The site on PhiA, a cell wall protein from Mycosphaerellaceae, poses a mixed chemical problem. Its loops present greasy tryptophan and methionine side chains among polar groups, exposed backbone and a charged arginine. An antibody Fv must cover the nonpolar surfaces while supplying partners for the polar atoms it shields from water.

Target sequence: MLLQTLLALTPLALASAIPQAPNTAIPTFGDRFGITATGPGITNIDLRAQAGRLYIGGPQTPHCENAARQDFATFVRYSDKTLYLFKYGPPPQQVWVDASGMGQGITGYANVDGNSTAPRNASWGAWEVDEGTGEVSFEGVGAKACPTGEEGRWSLWFSESEMPGWQSGCVDVGLRAYAAPARVACEYTTE

Starting heavy-chain and light-chain sequences: VH: EVQLQQSGAELARPGASVKLSCKASGYTFTDYPIQWVKQRPGQGLEWIGAIYPKNDASRYIQNFKGKATLTADKSSSTAYMQLSSLASEDSAVYYCARSLDTDGDYIIAYWGQGTSVTVSS VL: DIVMTQSPASLSMAIGEKVTIRCITSTDVRDDLNWYQQKPGEPPKLLISEGDTLQPGVPSRFSSSGYGTDFVFTIENMLSEDVADYYCLQYYKEPTTFGGGTKLEIK

In silico complex, binder last:
């Protein structure tokens, strides 16, 4: 009686913690997807969303469906070149880049609810995912990873500058979108 | 009460170097980039570059790469610009300036009084 | 680099007249455009930021409008104290660049 319930199920719990995409397909519009970054010292690390900013690696504390724990941010994009975090219900959480001299390519997200915390010069609708490679870019500009002072965590920037945001130690990264249809909706922190 | 006090006039010979100073007061020096601007007599304003004292990151317009070197001393709240290999076209007034706001704002708002550099053969 | 074409290069106006100065950018700068006034022997003074925002203490006879590549700076009812050089500056894209300036004189 006691043997039938316990032993076969626990080995599979490890699969839920592995950051492997079972589907490497390039997402299309409306698909749920993840984004990984690869560059010097950075190997296939998922983007995270925390406190209104996008990071490569490091912590996030979203509130997800079914109390799911996710060590990655999930996105959806649309044909008008907009990019959102995958969330049900209002307000939407839309991804922005401030490419002005003020923002220098700083990248974040904001609730779209009339009280946006986005910078005044934020751009919203210029996201592209290459149909052949899955490479993610903004206005044709590639991504950079900038040290945060925390090991294993970089801030995400879109800039041609070697020192976006006046930061030293930034490196070029390739961003790759991958379809993730099984991921659940989360509300990401804005503060 | 934000103040940028620049060093006095410089007279130099061709081929020499000069080092201009910009002492900041009335705010937290490391929180704002210091920008540098050139103005030749009877001519307009030309942006040279900027330095962020927090981490010594610097940026230059292409024409001033190799001509100007920007540094900062946090302990004295002073920014410096060194001009090398001076020529007659380097004769100008040089301004240091600070942005209006801490939020990564490039709105140049607070200006030093300017330092005159004269290069004479 | 973004080229800033400022016109006219010089302008003579009578007291009470309307002053119009234009700044044309070679590429889109959104509203990341400032206007500066510079009097002889003085550093430039920021008058207008973000395309149309008057700085504290700047008289309301100063204004600016525009977005993208075409900006117009206006002084309504010119006064003798407005005699100065005027510059536009874009800060949308590095390197930050100035217009060539407009010298304003009394007729």

All structures and binding effects here come from calculation, not experiment. Numbering runs sequentially along each chain instead of following an antibody scheme. Each trial is compared with the parent, the best design up to that point.

## Trial 1: Both chains

What happens with heavy-chain R59Q and Y106L plus light-chain Y91V?

Prediction: The variant binds more weakly in the model. In the parent, heavy-chain R59 hydrogen-bonds to target Q104 and the M163 backbone, heavy-chain Y106 lies against target G101 and W166, and light-chain Y91 meets target G101 and M102. All three side chains shrink, but the variant cannot be placed reliably, so the cause is unresolved.

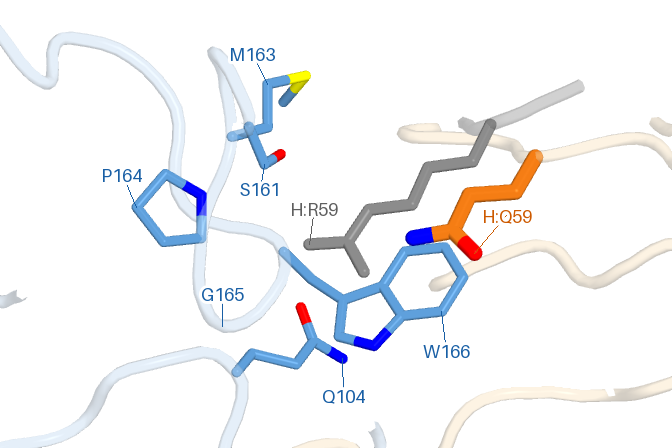
Heavy-chain R59Q near target Q104, M163 and W166, with the old side chain gray, the new one orange and target residues blue. Throughout, dashed lines are the polar contacts of just the one model drawn; the text follows the consensus of the predictions, so the two can differ.

## Trial 2: Polar replacements

How do heavy-chain A57S and light-chain D31E and Y91K fare?

Prediction: This is expected to be a weaker binder. The mutations alter a nonpolar contact with target M163 and W166, lengthen an acid paired with target R120, and put a charge where a ring meets target M102. Any could be costly, and the modelled complex is too uncertain to separate them.

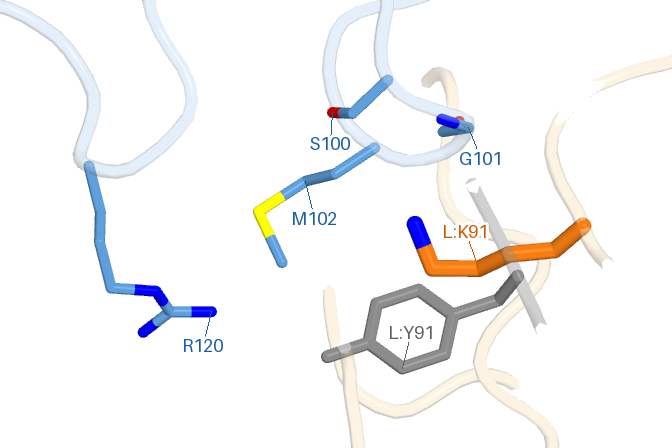
Light-chain Y91K with target S100, G101, M102 and R120.

## Trial 3: CDR-H1

What does heavy-chain P33L do?

Prediction: The design is predicted to bind much more tightly. Both proline and leucine rest against target W166, so the partner is unchanged. Leucine reaches farther and probably fits the indole ring more closely. P33L is carried forward.

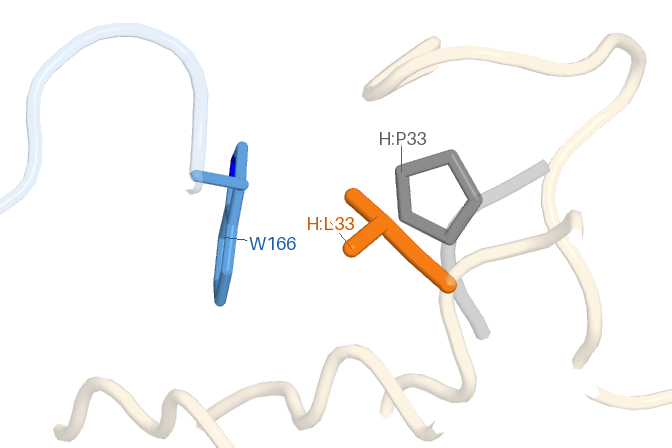
Heavy-chain P33L beside target W166.

## Trial 4: A ring in CDR-H3

What follows from heavy-chain G104F?

Prediction: Predicted binding is weaker. Glycine only grazes target W166, whereas phenylalanine touches target M102, G103, Q104, W157, G165 and W166, and its backbone hydrogen-bonds to Q104. The extra contacts do not explain the loss; the loop may pay a price for giving up a flexible glycine. The parent stays.

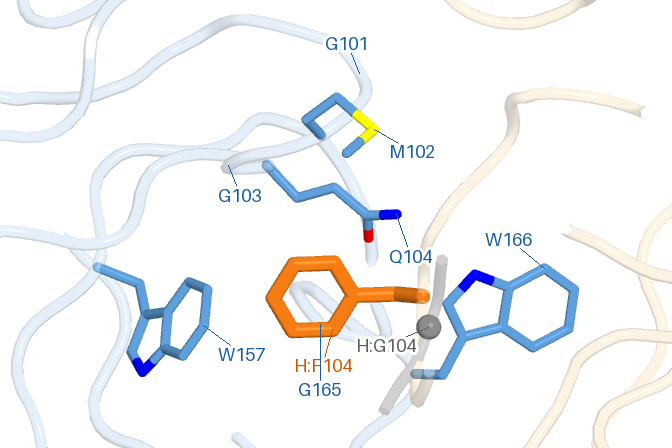
Heavy-chain G104F among target M102, Q104, W157, G165 and W166.

## Trial 5: Three aromatics

How does the heavy chain take L33F, R59F and D105Y together?

Prediction: The modelled interaction gets much weaker. In the parent, heavy-chain L33 and R59 touch target W166, and heavy-chain D105 touches target M102. Rings could suit such neighbors, but they might crowd the site, and phenylalanine cannot make arginine's hydrogen bonds. No dependable binding geometry emerges to check either idea.

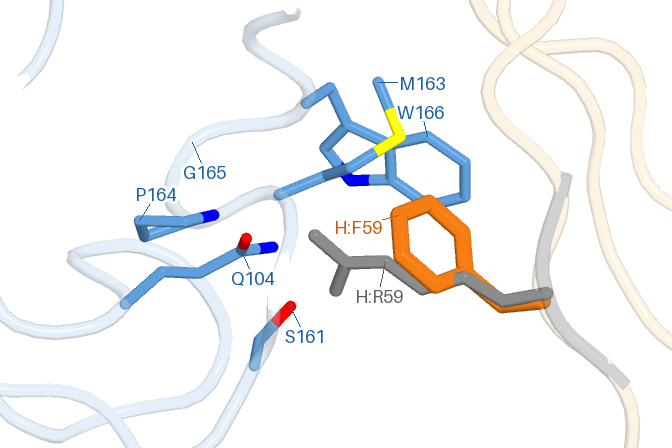
Heavy-chain R59F near target Q104, M163 and W166, with the variant laid onto the parent's pose.

## Trial 6: An acid in CDR-H2

What is the effect of heavy-chain Y52D?

Prediction: The mutation is predicted to be very damaging. Aspartate still touches target W166, as tyrosine does, but replaces a broad ring with a small charged group. Shielding that charge from water against an indole is probably expensive.

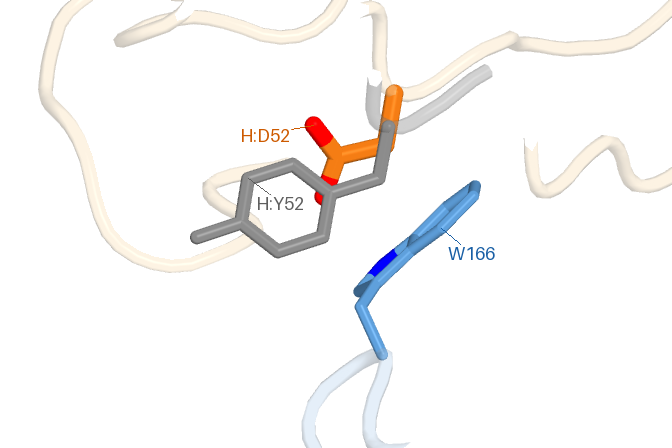
Heavy-chain Y52D beside target W166.

## Trial 7: An isomer and two amides

What about heavy-chain L33I and R59N with light-chain D31N?

Prediction: Predicted binding is much weaker. Heavy-chain I33 and N59 still touch target W166, but arginine's hydrogen bonds to target Q104 and M163 are gone. Light-chain N31 gives up the salt bridge to target R120. A new bond from the heavy-chain G104 backbone to target Q104 does not rescue the design. The polar losses are plausible causes, though isoleucine's different branching may also matter.

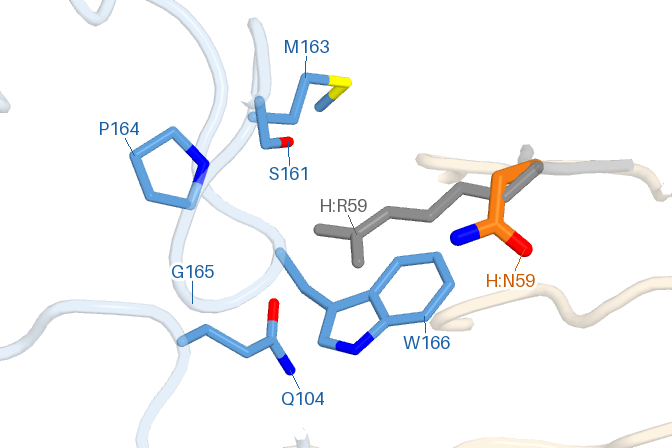
Heavy-chain R59N with target Q104, M163 and W166.

## Trial 8: CDR-H2 substitutions

Where do heavy-chain Y52L and S58T lead?

Prediction: The pair is predicted to be advantageous. Leucine keeps tyrosine's contact with target W166, while position 58 only brushes that residue before and after. Set beside Y52D, this suggests that position 52 needs nonpolar surface but not necessarily a ring, although neither mutation is tested alone. Both join the parent.

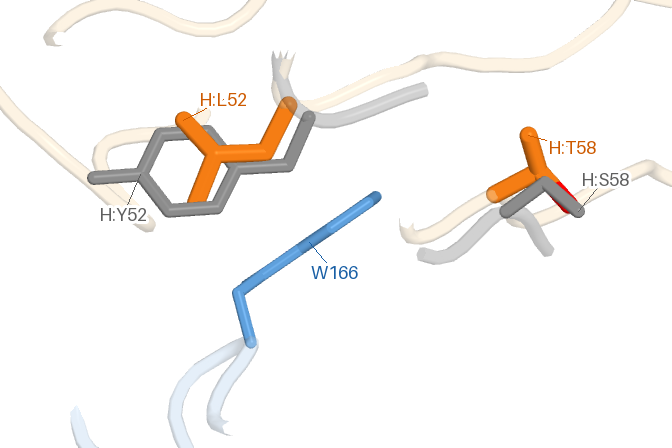
Heavy-chain Y52L and S58T near target W166.

## Trial 9: An acid in CDR-H3

How does heavy-chain G104D compare with the parent?

Prediction: It is expected to be a weaker binder. Where glycine skims target M102 and W166, aspartate presses against target G165 and W166, with no positive partner for its charge. Light-chain E94 also loses the parent's hydrogen bond to target Q104. Either change could contribute in this setting.

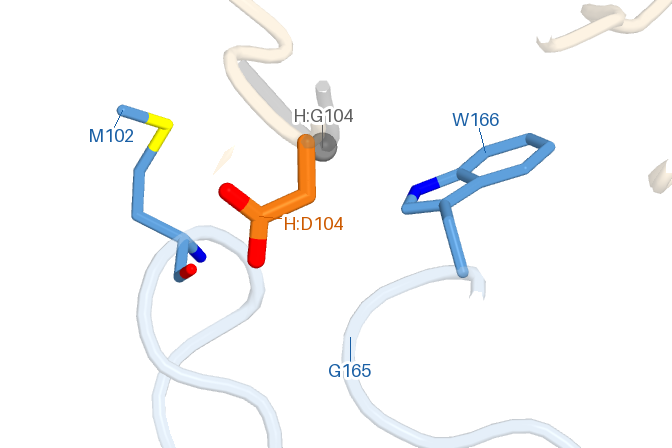
Heavy-chain G104D with target M102, G165 and W166.

## Trial 10: Both CDR3 loops

What comes of heavy-chain Y106N with light-chain Y92L and E94H?

Prediction: The modelled interaction gets weaker. Heavy-chain N106 trades the ring's packing for a hydrogen bond to target W166. Light-chain L92 loosens against target S100 and loses the backbone bond to G101, while light-chain H94 drops the bond to target Q104. Elsewhere, heavy-chain R59 loses its hydrogen bonds and light-chain D31 its salt bridge. Despite some new contacts, the polar network seems broadly disturbed.

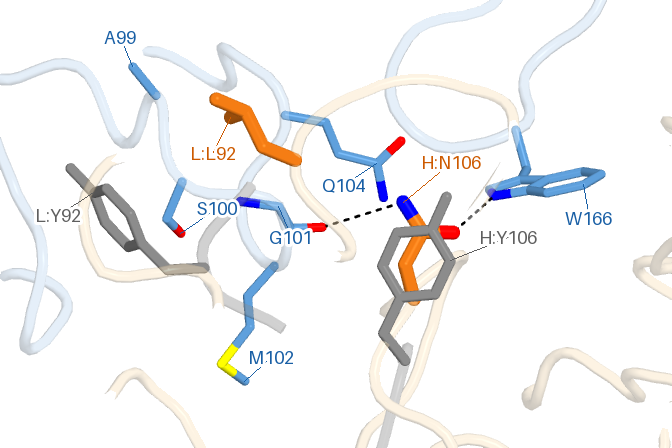
Heavy-chain Y106N and light-chain Y92L with target S100, G101, M102 and W166.

## Trial 11: A ring in CDR-H1

What does heavy-chain L33F do by itself?

Prediction: The variant is predicted to bind much more weakly. Phenylalanine retains leucine's contact with target W166, but heavy-chain A50 no longer reaches that residue. The ring may nudge the indole out of place. Since leucine outperforms both proline and phenylalanine, shape seems to matter here as well as greasiness.

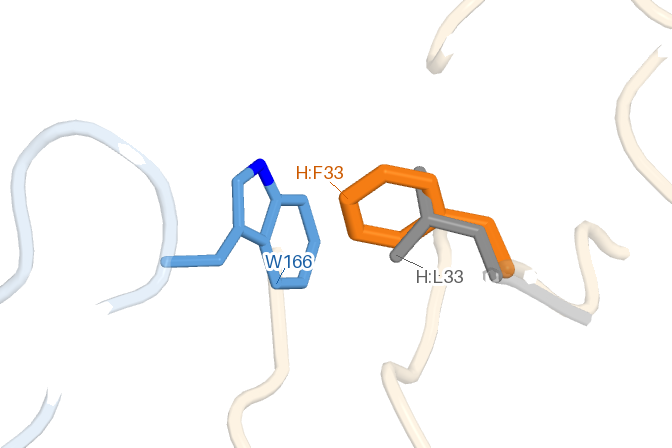
Heavy-chain L33F beside target W166.

## Trial 12: CDR-H2 and the light chain

How do heavy-chain A57V and light-chain D32N and E50Y fare?

Prediction: Predicted binding is stronger. Heavy-chain V57 offers more nonpolar surface to the same target residues, M163 and W166. Light-chain N32 keeps a hydrogen bond to target N121 but loses the parent's salt bridge to R120. Light-chain Y50 lies along target R120, as glutamate does, and light-chain R30 gains hydrogen bonds to target A122 and S123. Better packing may outweigh the lost charge pair. All three mutations are kept, with their separate effects unknown.

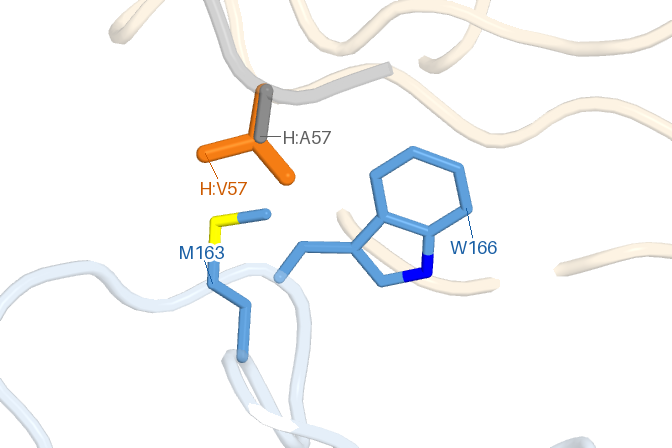
Heavy-chain A57V with target M163 and W166.

## Trial 13: Opposite charges

What happens with heavy-chain I107D and light-chain Y92R?

Prediction: This is expected to be a much weaker binder. Heavy-chain D107 abandons isoleucine's contact with target M102. Light-chain R92 keeps its links to target S100 and G101 and adds hydrogen bonds to N121 and S123, while light-chain E94 lets go of target Q104. The new bonds apparently cannot repay the losses, though neither mutation can be blamed alone.

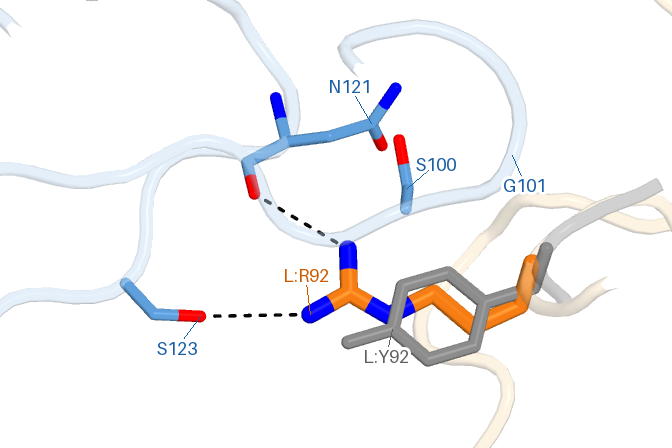
Light-chain Y92R with target S100, G101, N121 and S123.

## Trial 14: CDR-H3 and CDR-L1

What follows from heavy-chain G104D and D105W with light-chain N32D?

Prediction: The design is predicted to bind more tightly. Heavy-chain W105 extends aspartate's contact with target M102 to G165 and W166, and hydrogen-bonds to the M102 backbone. Light-chain D32 restores its salt bridge to target R120, although light-chain R30 loses its hydrogen bonds. Heavy-chain D104 now only grazes target M102, away from its trial 9 contacts. Since G104D is unfavorable alone in that earlier parent, the other two mutations are likelier sources of the gain. All three are carried forward.

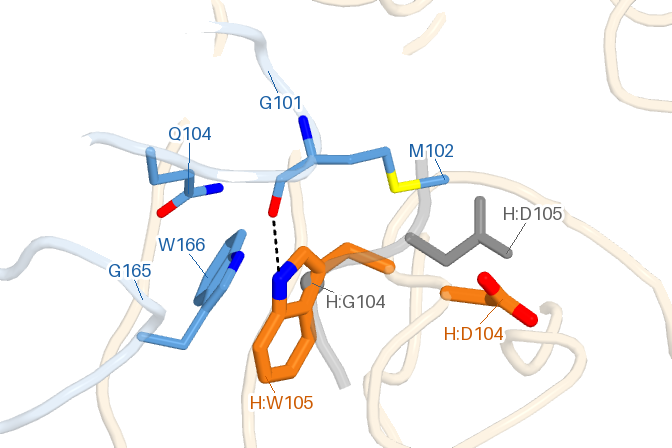
Heavy-chain D105W and G104D with target M102, G165 and W166.

## Trial 15: Smaller side chains

What is the effect of heavy-chain L52N, V57A and W105D?

Prediction: The modelled interaction gets weaker. Heavy-chain N52 adds a hydrogen bond to the target W166 backbone, but heavy-chain A57 retreats from target W166 and S168. Heavy-chain D105 loses tryptophan's packing and its bond to target M102, and heavy-chain Y106 slips off target W166. Thinner nonpolar cover is a reasonable explanation.

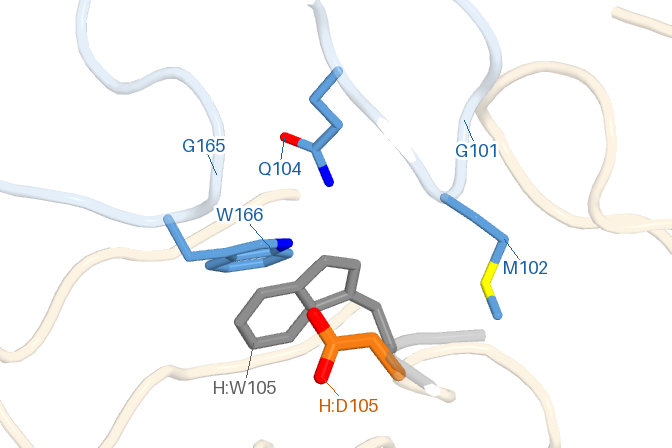
Heavy-chain W105D with target M102, G165 and W166.

## Trial 16: CDR-H3 and CDR-L2

How do heavy-chain I108L and light-chain Y50E compare with the parent?

Prediction: The variant is predicted to bind more weakly. Neither residue at heavy-chain 108 makes lasting contact with the target. Light-chain E50 touches target R120, as tyrosine does, without gaining a salt bridge. A ring may suit the arginine better, with light-chain D31 and D32 already supplying negative charge, but an indirect effect of I108L remains possible.

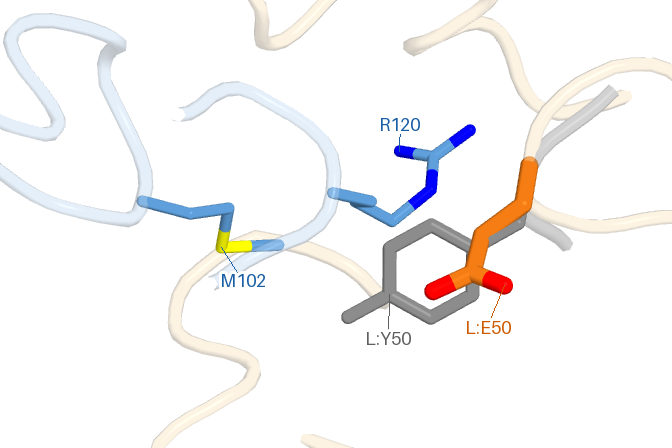
Light-chain Y50E with target M102 and R120.

## What this target wants

The best design comes from trial 14. It carries heavy-chain P33L, Y52L, A57V, S58T, G104D and D105W and light-chain E50Y. Its interface is modelled with confidence, and it is predicted to bind much more tightly than the starting design.

Final sequences: VH: EVQLQQSGAELARPGASVKLSCKASGYTFTDYLIQWVKQRPGQGLEWIGAILPKNDVTRYIQNFKGKATLTADKSSSTAYMQLSSLASEDSAVYYCARSLDTDDWYIIAYWGQGTSVTVSS VL: DIVMTQSPASLSMAIGEKVTIRCITSTDVRDDLNWYQQKPGEPPKLLISYGDTLQPGVPSRFSSSGYGTDFVFTIENMLSEDVADYYCLQYYKEPTTFGGGTKLEIK

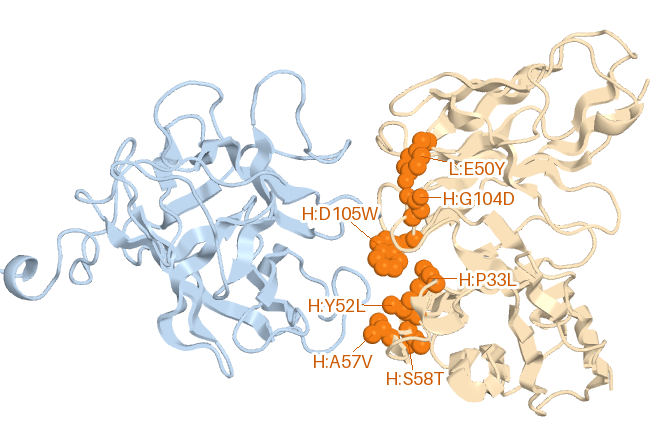
The whole final complex, with the target pale blue, the binder pale orange and side chains that differ from the start as orange spheres.

Above all, the predictions favor a well-fitted nonpolar enclosure for target W166. Leucine at heavy-chain 33 has the clearest support. Heavy-chain A50, L52, V57, W105 and Y106 complete the enclosure, with evidence for the changed residues coming from combined mutations. Target M102 is covered by nonpolar and aromatic side chains at heavy-chain 105 to 107 and light-chain 91.

Around this core, the favored design keeps its polar partners. Heavy-chain N55 bonds to the target W166 backbone, and heavy-chain R59 to target Q104 and the M163 backbone. Light-chain E94 also engages target Q104, and light-chain Y92 pairs with the target G101 backbone. Target R120 meets acids at light-chain 31 and 32 and a tyrosine at light-chain 50.

The predictions argue against phenylalanine at heavy-chain 33 or 104, aspartate at heavy-chain 52, and G104D on its own. They also discourage giving up nonpolar cover for extra hydrogen bonds: at this site, the fit and chemistry of a contact appear to matter more than how many contacts there are.